Nanobody substitutions against a CBS domain-containing protein

An aspartate, set in a helix between a glutamate and an isoleucine, lies in the site considered here on a CBS domain-containing protein from Candidatus Desantisbacteria. The binder is a 124-residue nanobody. All structures and binding outcomes are computed predictions, not experimental measurements.

Target sequence: MGGVISVHLDDLVRIVAQTLNQNRIHAVSVVTKDGAVVGVISEIDVIGAIDEDIDTLKAEDIMCSSCIRTITPQSPLIEAAKMMREIKCHRLLIMGEDAKDDVAVGVLSASDIVAEMAKNN

Starting nanobody: DVQLVESGGGLVHPGGSLRLSCAASGRGFSPSLMGWFRQAPGKDREFVAAIKVISGRTYYADSVQGRFTISRDNDKNSVYLQMNSLKPEDTAVYYCAANPIGRGVYSEETYAYWGRGTQVTVSS

Residues are numbered sequentially along each chain, not by an antibody scheme, which makes that aspartate the target's D61. Substitutions always refer to the binder, and each variant is compared with the baseline, the best design so far. The first baseline is the starting nanobody, which cannot be placed on the target with confidence.

1. Introducing S32Y into the binder lowers its predicted affinity for the target. A small polar side chain in CDR1 becomes a large aromatic one, but neither design has a reliable pose, so contacts cannot explain the difference. S32 stays.

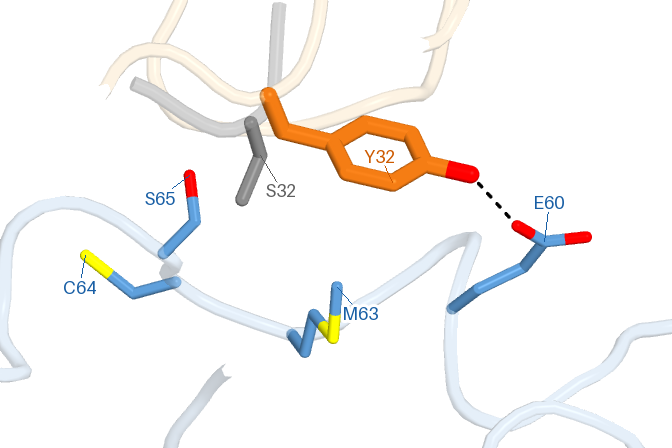
S32Y near target E60, M63, C64 and S65, with the old side chain gray, the new one orange and target residues blue. Here and below, any dashes link polar atoms that lie close in one sampled model; the description keeps to bonds found in a majority of the models.

2. If S30I+K52F+I54V is made, the binder is expected to bind better, and a defined pose emerges. In CDR1, I30 rests against target S65 and hydrogen-bonds through its backbone to S65 and S66. In CDR2, F52 lies against target E60 and D61, while V54 meets target V38. Nonpolar packing plausibly helps seat both loops, although no one substitution can be credited. All three enter the baseline.

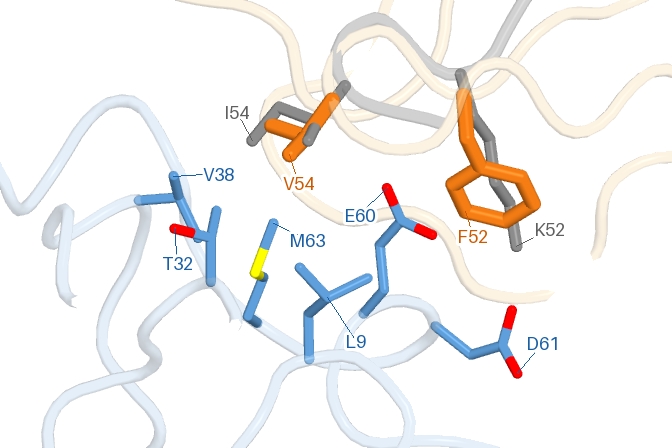
I54V and K52F with target L9, V38, E60 and D61.

3. Carrying I101R, the binder improves on the baseline in predicted binding. The CDR3 isoleucine packs against target I62 and C64. Arginine gives up I62, keeps C64 and forms a salt bridge with target D45, while binder R103 gains one with target E52. A long side chain with a positive tip seems to suit a position where nonpolar surface adjoins a carboxylate. R101 is carried forward.

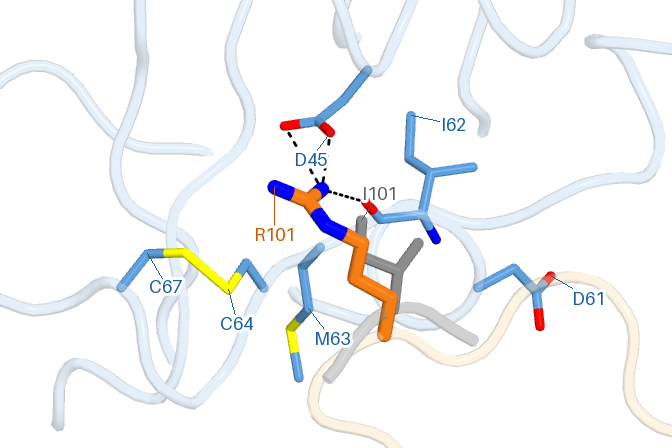
I101R with target D45, I62 and C64.

4. Should the binder carry G28D+V54I+R57L, its predicted affinity falls sharply, and the pose becomes uncertain. In the baseline, G28 only grazes target S66, V54 contacts target V38, and R57 in CDR2 forms salt bridges with target E60 and D61. Leucine cannot pair with these acids, which is a likely cost, but the added charge at 28 or bulk at 54 may also contribute. The baseline stands.

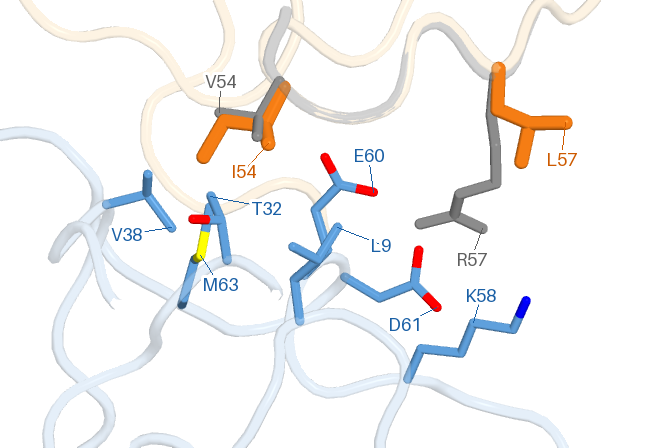
V54I and R57L, laid onto the earlier design's pose, with target V38, E60 and D61.

5. The computed outcome of S55T is a large loss of binding. S55, in CDR2, hydrogen-bonds to target E60 through both its backbone and its hydroxyl, whereas the threonine variant has no dependable pose. Since threonine keeps the hydroxyl, its extra methyl group probably crowds the contact or disfavors the local loop conformation. Serine is retained.

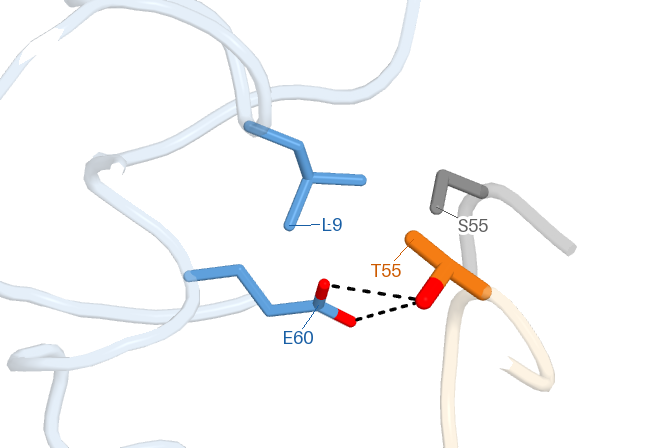
S55T with target L9 and E60.

6. With G104R, predicted binding is likely equal to that of the baseline. The CDR3 glycine has no persistent contact, and the arginine merely brushes target D51, while binder R103 gains packing against target E52. A positive charge near an acid apparently adds little when no salt bridge forms. The substitution is not adopted.

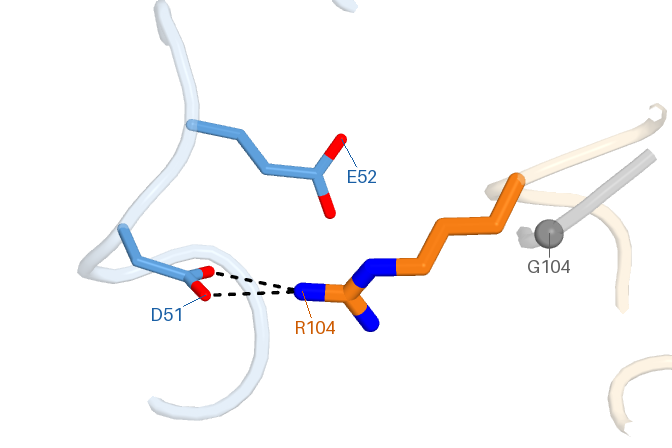
G104R with target D51 and E52.

7. Introducing N99S raises the binder's predicted affinity. Neither asparagine nor serine at this CDR3 position makes a steady contact with the target. Binder R103 gains packing against target E52, but it does so in variant 6 without benefit, so the contacts leave the result unexplained. An effect on loop shape is possible. S99 joins the baseline.

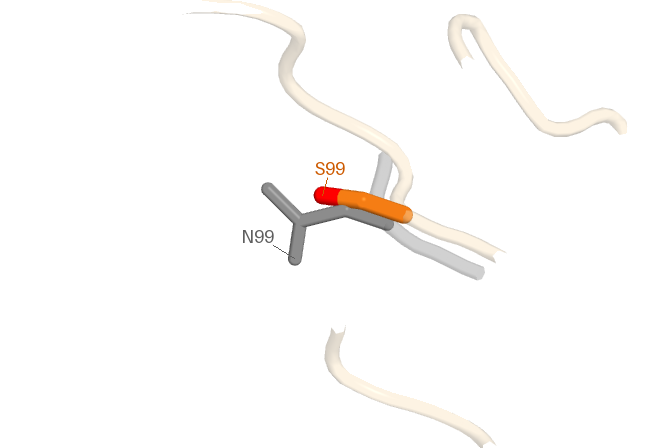
N99S, with no target residue close enough to be drawn.

8. If V53M+R103L+G104R is made, the binder is predicted to bind better. In the baseline, R103 lies against target G48, E52 and L57, with a hydrogen bond to the G48 backbone and a salt bridge to E52. Leucine keeps the main-chain hydrogen bond to target D61 and packs against target A49, E52, L57 and I62, a largely nonpolar patch. R104, replacing a glycine without steady contacts, takes over the bond to G48, rests on E52 and forms salt bridges with D51 and E52. Position 53 in CDR2 has no lasting contact as either valine or methionine. Because G104R alone is neutral in variant 6, the gain may reflect a division of labor, with leucine covering the patch and arginine serving the acids, though a role for M53 cannot be excluded. All three are carried forward.

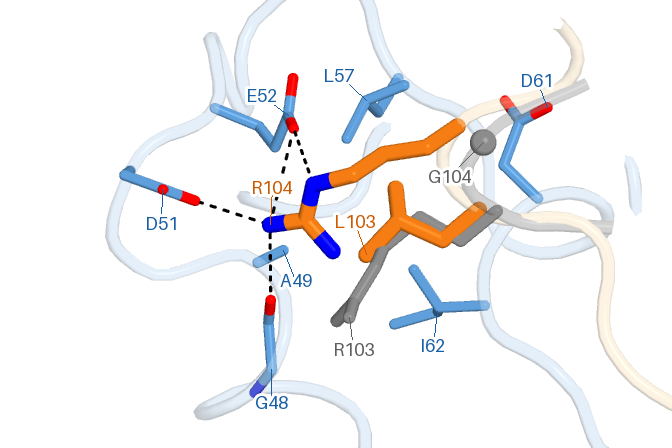
R103L and G104R with target G48, A49, D51, E52, L57, D61 and I62.

9. Carrying G102L, the binder is severely impaired in predicted binding and can no longer be placed reliably. G102, in CDR3, shares a main-chain hydrogen bond with target D61. So close an approach may leave no room for a side chain, or may require backbone angles that favor glycine. The baseline keeps G102.

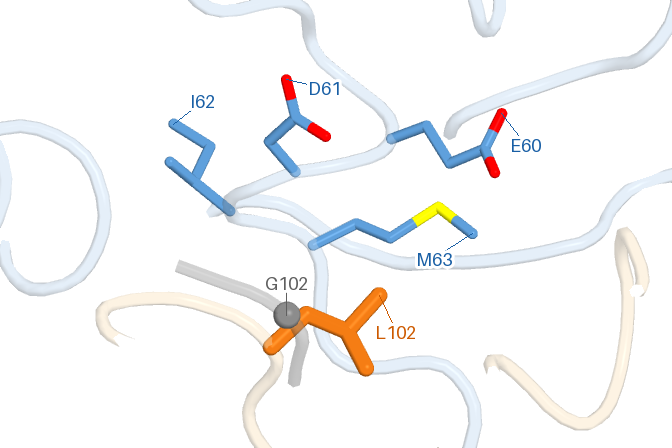
G102L with target E60, D61, I62 and M63.

10. Should the binder carry P31L+F52L+R57K, its modelled affinity drops steeply, and no convincing pose remains. In the baseline, P31 in CDR1 lightly touches target S65, while F52 packs against, and R57 pairs with, target E60 and D61. The variant preserves the charge at 57 and the nonpolar character at 52, so shape may matter there, but losing the rigid proline could also be responsible. None is kept.

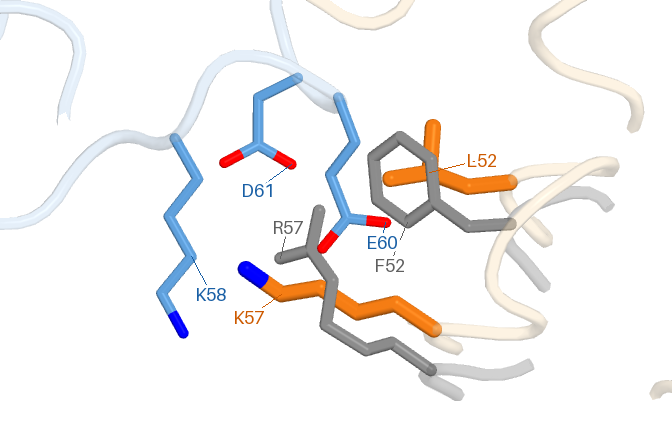
R57K and F52L with target K58, E60 and D61.

11. The predicted outcome of R104P is a large loss of binding. The arginine's bonds to target G48, D51 and E52 disappear, and proline makes no steady contact. Binder L103 also shifts, losing target A49 and gaining packing on D61. Since glycine serves at 104 in earlier baselines, proline's constrained backbone may add to the cost of the lost contacts by distorting CDR3. R104 remains.

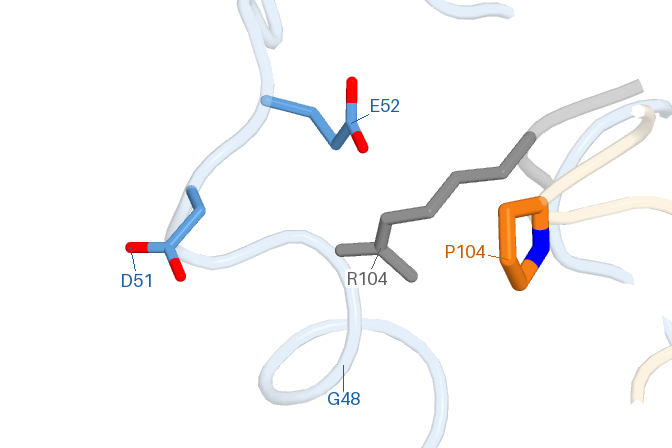
R104P with target G48, D51 and E52.

12. With G102K, predicted binding is likely far worse than that of the baseline. The pose in which G102 bonds to the backbone of target D61 gives way to no reliable alternative, even though lysine could in principle pair with the nearby acids. Together with G102L, this suggests a problem of space or backbone geometry, not polarity. Glycine stays.

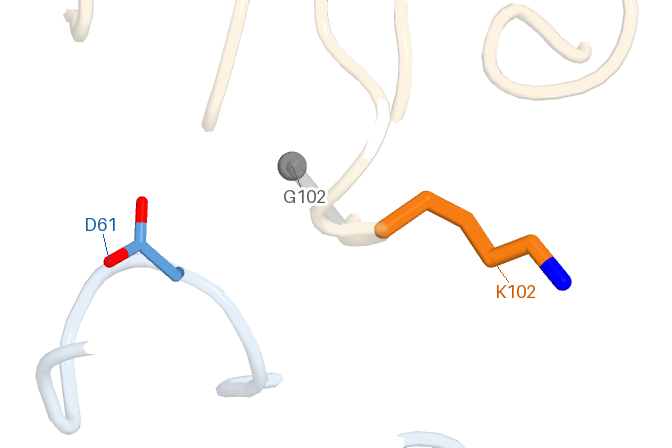
G102K, laid onto the earlier design's pose, with target D61.

13. Introducing S55V+G102K+L103K greatly lowers predicted affinity and leaves the pose unresolved. Valine removes the hydroxyl that bonds to target E60, and the lysines replace the glycine beside target D61 and the leucine on the nonpolar patch. G102K alone causes a large loss, so the other two substitutions cannot be judged separately. The baseline is unchanged.

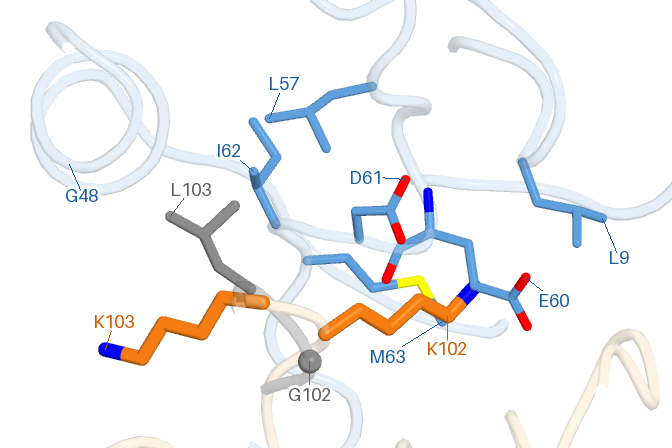
L103K and G102K, laid onto the earlier design's pose, with target G48, L57, D61 and I62.

14. If R27Y is made, the binder is expected to bind about equally well. R27, in CDR1, has no steady contact, and tyrosine only skims target R69, so the position appears peripheral. Binder R104 loses its salt bridge with target D51 at no evident net cost. R27 is retained.

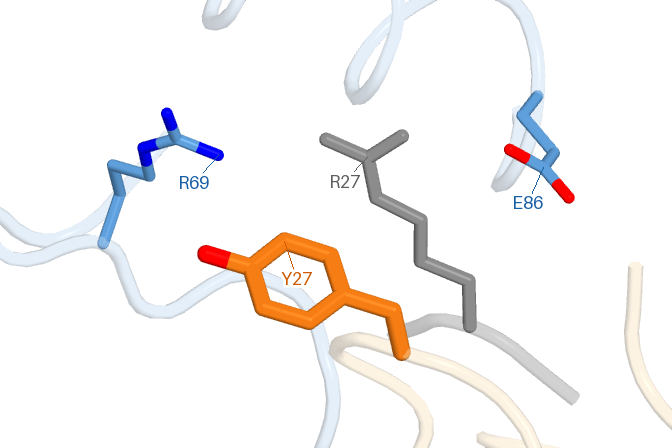
R27Y with target R69 and E86.

15. Carrying R57F+P100K+G102P, the binder falls far below the baseline in predicted binding, with no trustworthy pose. Phenylalanine cannot reproduce the salt bridges of R57 with target E60 and D61. In CDR3, the substitutions replace P100 and G102, whose backbones bond to target S65 and D61 respectively, and moving the proline plausibly reshapes the loop. The individual effects cannot be separated, and none is adopted.

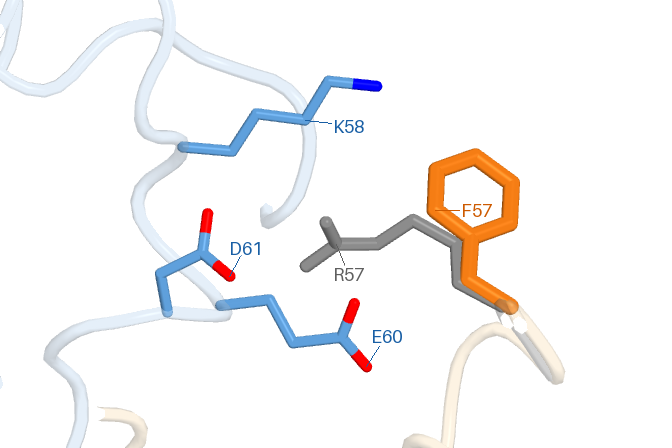
R57F, laid onto the earlier design's pose, with target K58, E60 and D61.

16. Should the binder carry R27S+F52W+S55R, its computed affinity falls sharply, and its placement becomes uncertain. R27 has no steady contact to lose, but F52 lies against target E60 and D61, and S55 hydrogen-bonds to E60. Enlarging both probably crowds CDR2, in keeping with S55T, although neither change is tested alone. The baseline holds.

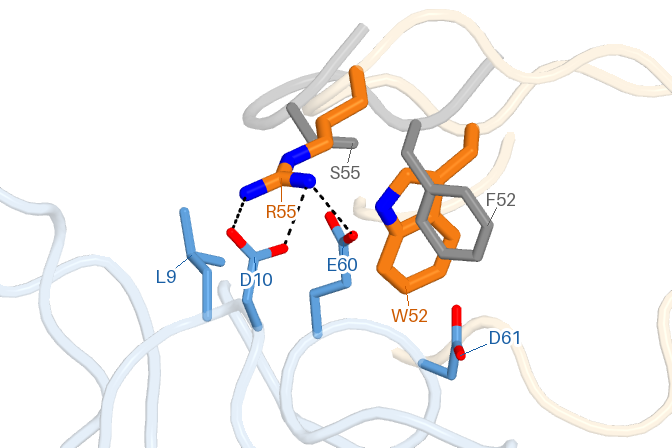
S55R and F52W with target L9, D10, E60 and D61.

17. The modelled outcome of R104K is no real change in binding. Lysine keeps the salt bridge with target D51 but loses the arginine's contacts with G48 and E52, and binder L103 loses contact with target I62. A flexible, positive side chain seems sufficient here, without arginine's full set of bonds. R104 stays.

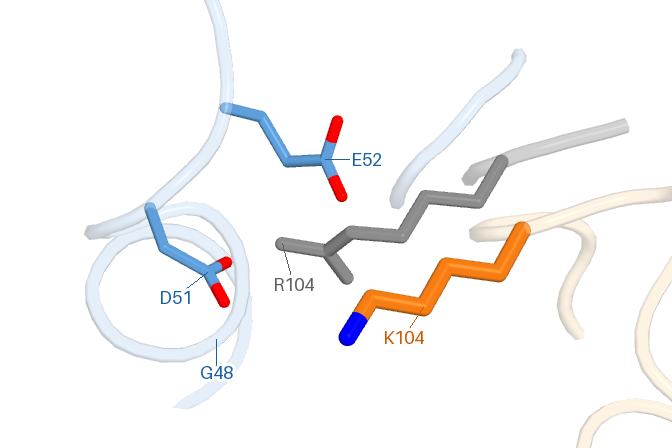
R104K with target G48, D51 and E52.

The best design overall is variant 8, which carries S30I+K52F+V53M+I54V+N99S+I101R+R103L+G104R. It is predicted to bind far better than the starting nanobody, with moderate confidence in its interface.

Final nanobody: DVQLVESGGGLVHPGGSLRLSCAASGRGFIPSLMGWFRQAPGKDREFVAAIFMVSGRTYYADSVQGRFTISRDNDKNSVYLQMNSLKPEDTAVYYCAASPRGLRVYSEETYAYWGRGTQVTVSS

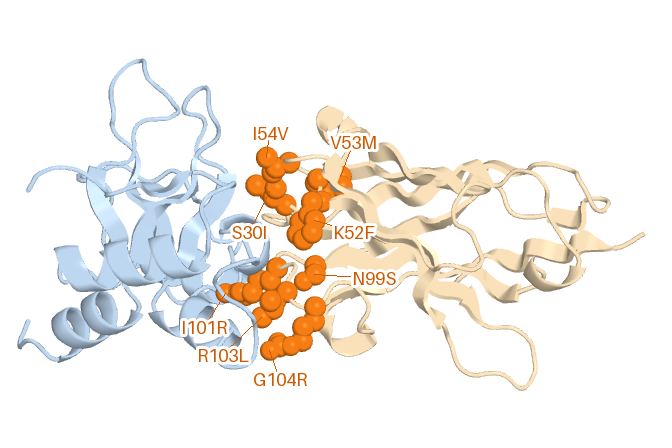
The final complex, with the target pale blue, the binder pale orange and side chains that differ from the start as orange spheres.

Against this target, the predictions favor a binder that meets acidic side chains with positive charge while bringing its own backbone close. Target E60 and D61 form the center, engaged by an aromatic ring at binder position 52, serine at 55, arginine at 57 and the main chain of 102 and 103. Arginine at 101 pairs with target D45, and arginine or lysine at 104 reaches the acidic edge at target D51 and E52. Leucine at 103 covers target A49, L57 and I62, and valine at 54 meets target L9 and V38. The backbones of binder I30, S32 and P100 hold target S65. Serine is favored over asparagine at 99, despite making no steady contact.

The clearest changes to avoid, each tested alone, are leucine or lysine in place of G102, threonine in place of S55, and proline at 104. The predictions also favor retaining F52 and R57, although their replacements are tested only in combination. Position 27 appears to leave room for variation.